The target is a bacterial DUF2442 domain-containing protein, possibly a single domain of it, and the binder is a nanobody. The site combines acidic side chains with exposed hydrophobic ones, largely on helices and neighboring loops.

Target sequence: MIRRIQKFEALPELQLFVRFDDGKAVVYDVLDDVRDIPSYAPLETVPGLFAQVQLDQSRTCVFWNEDIDLPSDVIYDFGREVSDSTTSIES

Starting nanobody: QVQLQESGGGLVQAGGSLRLSCAASGNTSRLIALGWYRQAPGKEREFVAAIKINGKAKYADSVKGRFTISRDNAKNTVYLQMNSLKPEDTAVYYCASGNRLYWGQGTQVTVSS

The two are predicted to dock like this:
Amino acid sequence: MIRRIQKFEALPELQLFVRFDDGKAVVYDVLDDVRDIPSYAPLETVPGLFAQVQLDQSRTCVFWNEDIDLPSDVIYDFGREVSDSTTSIES
Amino acid sequence: QVQLQESGGGLVQAGGSLRLSCAASGNTSRLIALGWYRQAPGKEREFVAAIKINGKAKYADSVKGRFTISRDNAKNTVYLQMNSLKPEDTAVYYCASGNRLYWGQGTQVTVSS
């Protein structure tokens, strides 16, 4: 089953909100990956890079550059599920 | 491009064990996670387990406590240790990468009662 991303948003502290076509929504902690994956370090050390996250054409991957990407299945499986109906943009 | 090759499937009695392997080759430098899926005849492919490069693992509820996924990053290989097998675990098991949509050809696991 292909998990396609319907909506995504960069949040403070290197988190991603992601909603999938099946209605599941998660908050995924990218900081955890930065701590463990050296090639992800620029997400923390380069100002503004994290906020420039993009979705690929098939909606199955988010990416920041050619060296840093994150598959939708990883976000789906390892993100913390949240309620989309009660998840507002938080300040 | 990534190639995935499963091995280790076979026939086993209920309560038995098998260990599956998935070797990744090709352009593997950006594989953050690998996982296992399974498909029984006439059913949709379902998630079994996945592991991130940092060792964090996720399991389907139906296999928790019985299956263990592990990764050897130096060999680009992921293992699925399957214990306490049940007839309902019978399926073709596929290794898959995340967003790269790469799948192995599958390995048959058959658990007889």

Numbering runs sequentially along each chain, without an antibody scheme. All structures and binding outcomes here are computed predictions, with no assay behind them. Each step changes the template, the best nanobody so far.

Q: What happens with R30K, K58N and G98W?

A: The variant ranks worse. R30 in CDR1 paired with target D69, K58 in CDR2 lay against target D77 and F78, and G98 in CDR3 grazed target P71 and D73. The new pose is too uncertain to single out a cause.

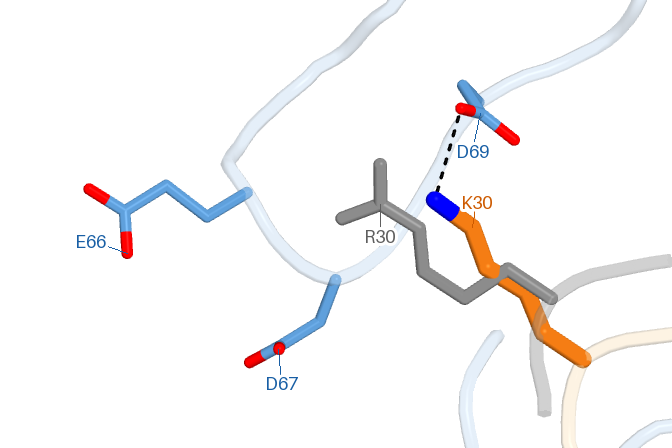
R30K near target E66, D67 and D69, with the old side chain gray, the new one orange and target residues blue. In every panel, a dashed line is a polar contact in that particular model; the text follows the consensus of the predictions, so the two can differ.

Q: How do I32R, A50I and K52Q fare?

A: They underperform in silico. I32 in CDR1 met target I37 and Y40. In CDR2, A50 and K52 touched target F78, and K52 also bonded to target Y28 and D33. Glutamine cannot keep that salt bridge, but no reliable pose shows which change matters.

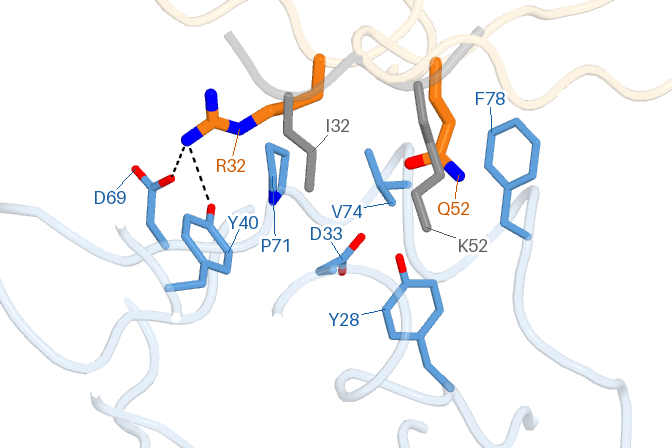
I32R and K52Q with target Y28, D33, Y40 and F78.

Q: What does A33G do in CDR1?

A: The ranking holds steady. Either residue only brushes target V74, so the methyl group seems dispensable, although binder R30 loses its packing against target D67.

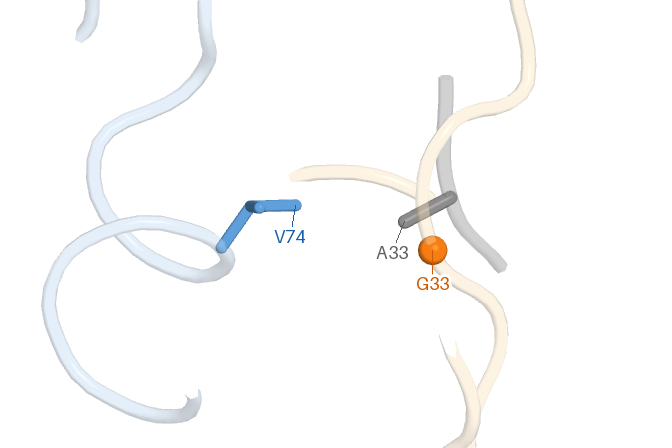
A33G beside target V74.

Q: What about N54K, N99Y and R100H?

A: Predicted affinity is about the same. In CDR2, K54 trades a hydrogen bond to target D36 for packing. In CDR3, Y99 extends from target P71 to C61 and D69, while H100, replacing an unengaged arginine, bonds to target D73 and the M1 backbone. Added contacts need not bring a gain.

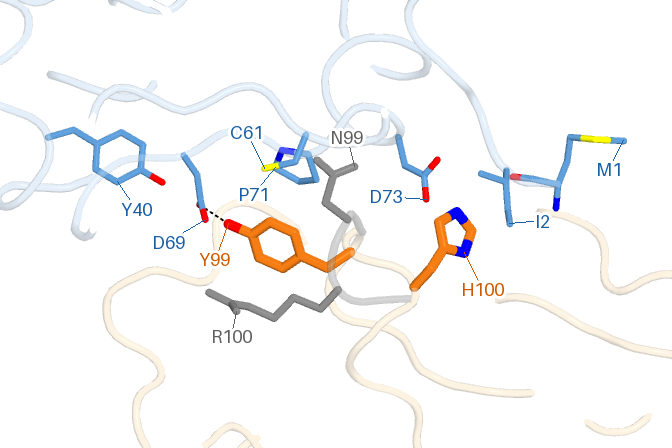
N99Y and R100H with target M1, C61, D69, P71 and D73.

Q: And R100Q alone?

A: It is expected to enhance affinity, and becomes the template. Arginine had no stable partner, and glutamine only skims target M1 and D73. However, neighboring N99 now packs against and hydrogen-bonds with target D73, suggesting that the change helps CDR3 settle.

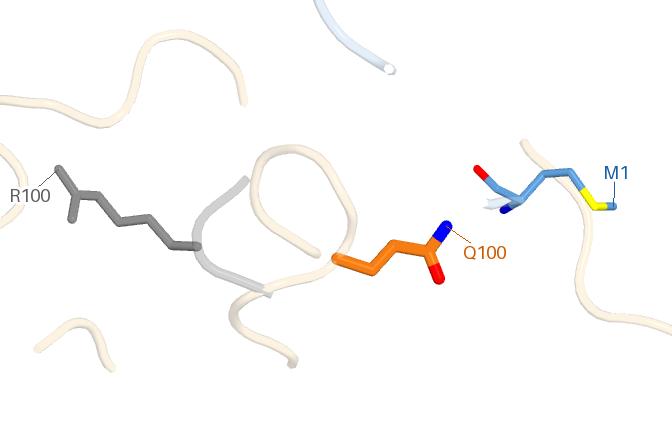
R100Q near target M1, with the old binder laid onto the new pose.

Q: What comes of I32M, K52Y and N99D?

A: They rank far worse, with no dependable pose. I32 had rested on target I37, Y40 and L70. Tyrosine removes K52's charge pairing with target D33, and aspartate puts an acid where N99 bonded to target D73. Both could plausibly hurt on this acidic surface.

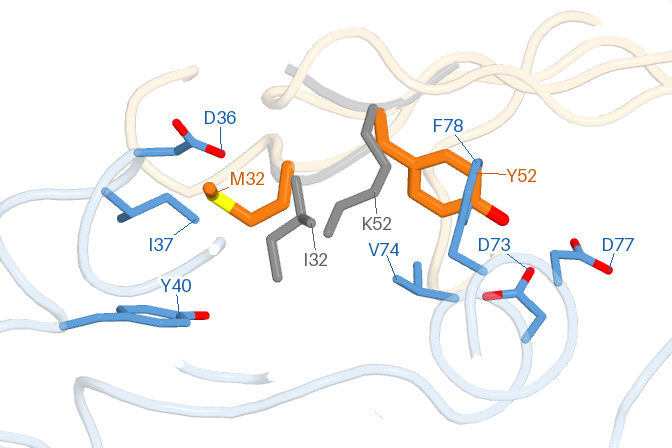
I32M and K52Y near target I37, Y40 and F78, with the variant laid onto the earlier pose.

Q: How does K56E in CDR2 compare?

A: It is computed to be neutral. In this template K56 leans on target F78, without the starting design's salt bridge to target D32. Glutamate leans there too, so charge seems to matter little here.

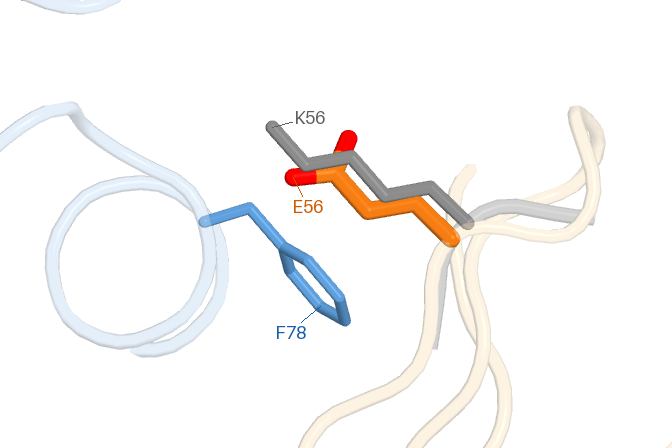
K56E beside target F78.

Q: What is the effect of A57S?

A: The ranking hardly moves. This CDR2 position only grazes target F78 with either residue, and the added hydroxyl finds no partner on the target.

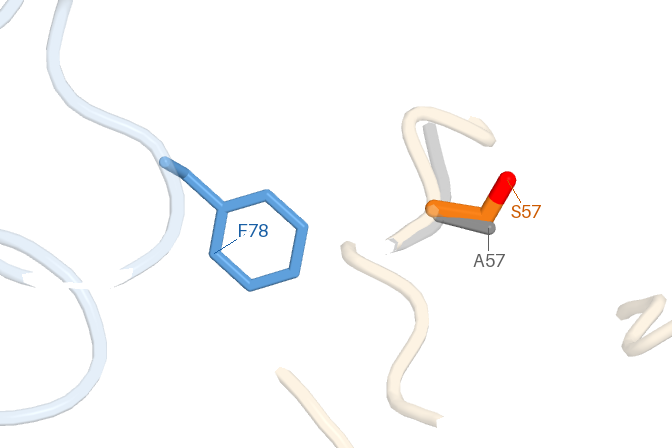
A57S near target F78.

Q: Where do R30K, K52R and I53V lead?

A: The modelled interface deteriorates. K30 keeps the salt bridge to target D69 but exchanges D67 for Y40. In CDR2, R52 retains lysine's partners and adds target D32 and the D29 backbone, while V53 reaches target I37 as well as D36. These contacts do not explain the decline.

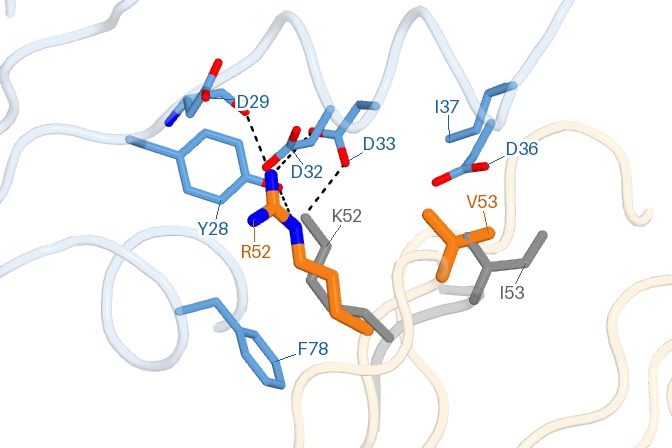
K52R and I53V with target Y28, D32, D33, D36 and I37.

Q: How does K56R do?

A: It ties with the template in silico. Arginine keeps the packing on target F78 and adds a hydrogen bond to its backbone. Lysine, glutamate and arginine all offer a long aliphatic stem, which may be enough here.

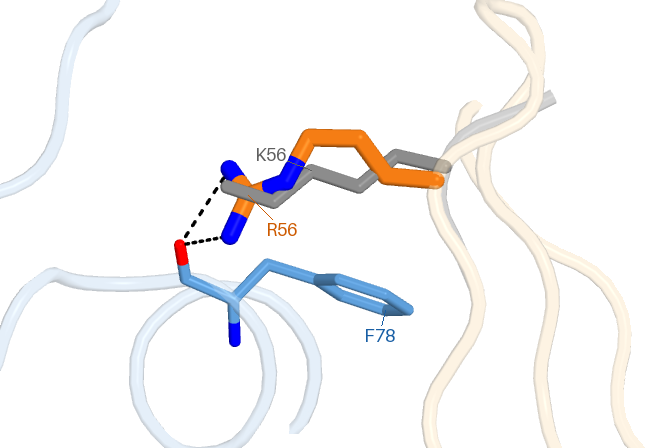
K56R against target F78.

Q: What follows from A50E?

A: It is computed to be strongly unfavorable. Glutamate still touches target F78, but brings negative charge close to target D77. Binder N99 also loses hydrogen bonds to target T60, S72 and D73, so repulsion or crowding may disturb the wider interface.

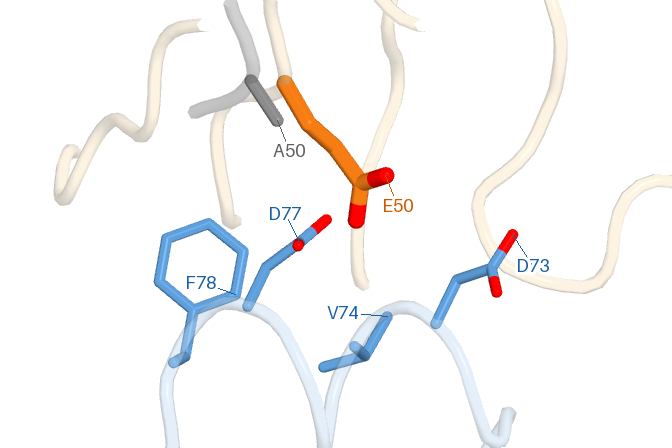
A50E among target D73, V74, D77 and F78.

Q: What does G98F do?

A: It is expected to reduce affinity. Where glycine made only glancing contact, phenylalanine presses on target D73, V74, D77 and F78. Binder I32 shifts from target Y40 toward P71 and V74, and binder I53 from target D36 to I37. The ring may be forcing a poorer fit.

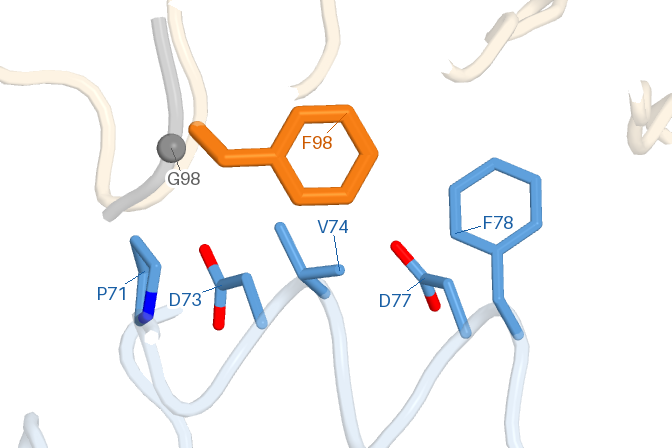
G98F with target D73, V74, D77 and F78.

Q: How about I32P, G98S and N99G?

A: The modelled interface improves, and this becomes the template. P32 keeps target I37 and exchanges Y40 and L70 for V74. S98 touches as lightly as glycine did, and G99 retains only the backbone hydrogen bond to target D73. Binder K52 gains a salt bridge to target D32 and binder I53 reaches target I37, while R30 loses its pairing with target D69. Compact residues may let the loops seat better, though no change can be credited alone.

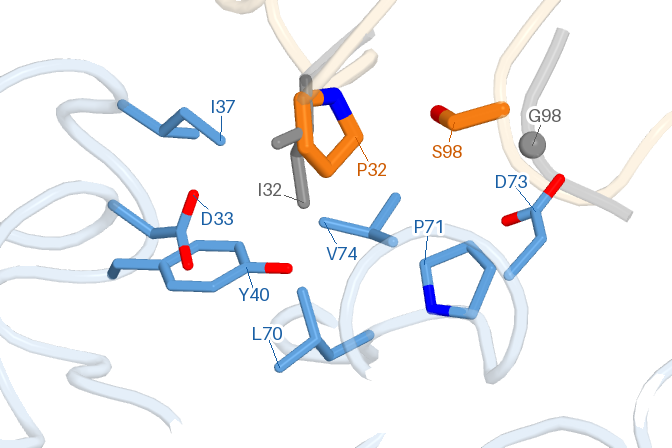
I32P and G98S with target I37, Y40, P71, D73 and V74.

Q: What results from P32E, I53L and G99E?

A: The variant underperforms badly in silico. E32 gives up proline's hydrophobic packing, losing target I37 and barely reaching V74. L53 keeps target I37 but loses D36. E99 adds hydrogen bonds around target S72, yet places its charge near D73. Lost packing and repulsion could both contribute.

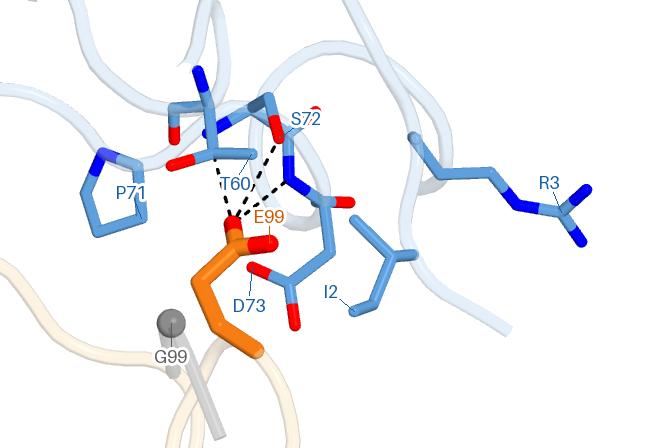
G99E near target P71, S72 and D73.

Q: And I53W by itself?

A: It ranks worse. Isoleucine rested on target D36 and I37, whereas tryptophan meets only D36. The large ring apparently fits poorly here, sacrificing a hydrophobic partner.

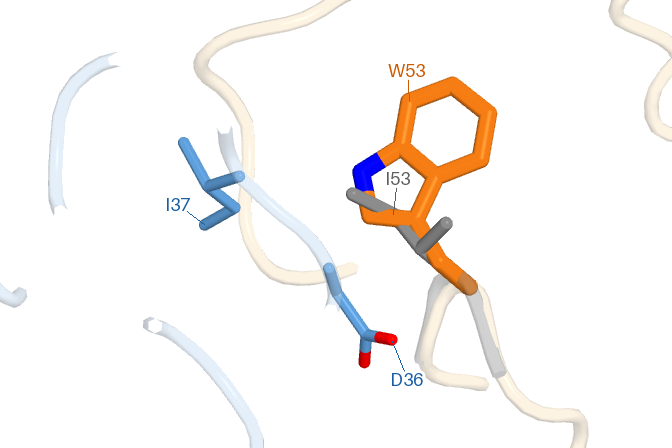
I53W beside target D36 and I37.

Q: What happens with A33L?

A: It is expected to reduce affinity sharply, and yields no trustworthy pose. Alanine lightly touched target V74 and F78. Since glycine was tolerated earlier, the likely problem is too little room for leucine.

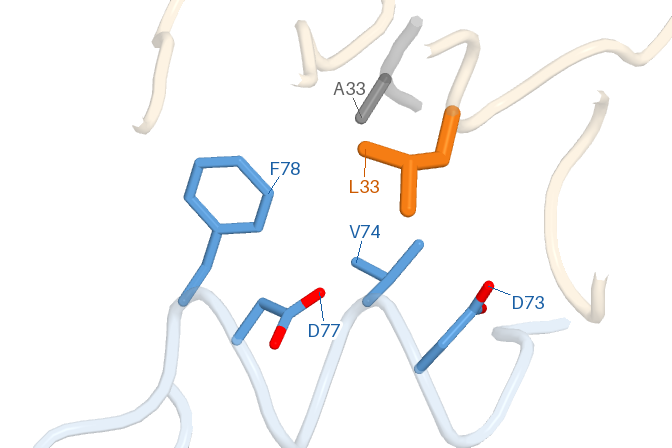
A33L near target V74 and F78.

Q: How do A50D, I53F and A57V fare?

A: They rank far worse, and the pose is unresolved. Both alanines bordered target F78, and I53 met target D36 and I37. An acid at binder position 50 and a ring at 53 each fared poorly before, but their shares here cannot be separated.

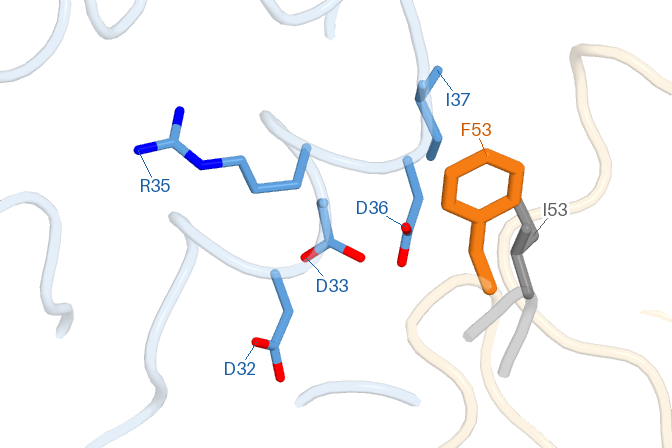
I53F near target D36 and I37, with the variant laid onto the earlier pose.

Q: What does G99K do?

A: It is computed to be strongly unfavorable. Lysine keeps the backbone bond to target D73 and adds packing on P71, but forms no salt bridge, and binder I53 loses target I37. Asparagine and tyrosine were accommodated in earlier backgrounds, so charge may matter more than size alone.

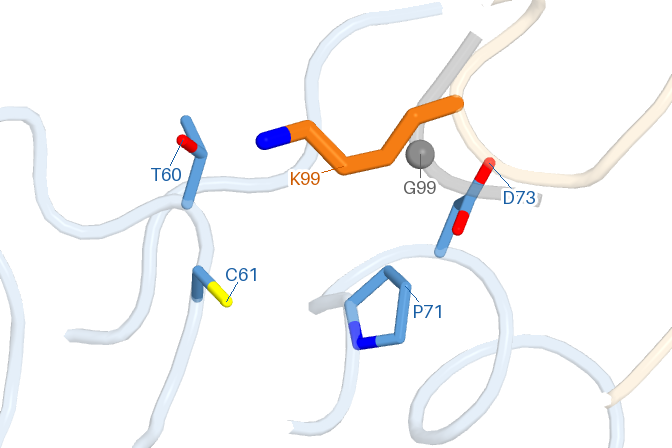
G99K with target T60, C61, P71 and D73.

Q: Which design is best overall?

A: The one carrying I32P, G98S, N99G and R100Q. It ranks far better than the start, with moderate confidence in its predicted interface.

Final nanobody: QVQLQESGGGLVQAGGSLRLSCAASGNTSRLPALGWYRQAPGKEREFVAAIKINGKAKYADSVKGRFTISRDNAKNTVYLQMNSLKPEDTAVYYCASSGQLYWGQGTQVTVSS

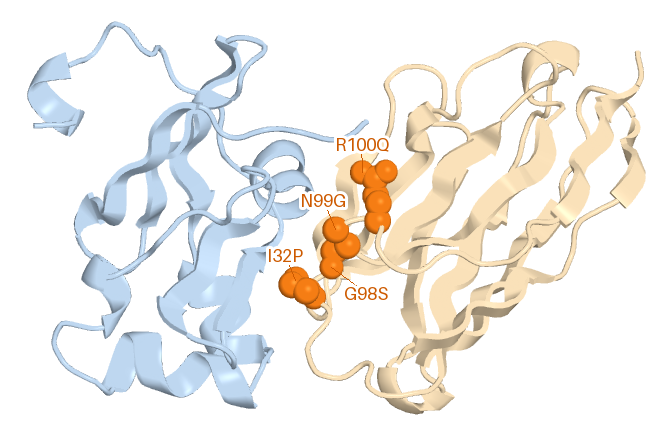
The final complex, with the target pale blue, the binder pale orange and side chains differing from the start as orange spheres.

Q: What does this target want from a binder?

A: The predictions favor well-placed positive charges beside compact hydrophobic packing. Binder K52 pairs with target D32 and D33, bonds to Y28 and rests on F78; every variant replacing it ranked lower, though always with other changes. Binder R30 pairs with target D67. Binder P32 and I53 cover target I37, while A50, K56 and K58 gather around target F78, with position 56 accepting long side chains of either charge.

In CDR3, the favored arrangement is a small residue at 98, glycine at 99 bonding through its backbone to target D73, and glutamine at 100 bonding to the target's M1 backbone. The predictions argue against bulk at binder positions 33 and 98, aromatic rings at 53, an acid at 50 and either charge at 99.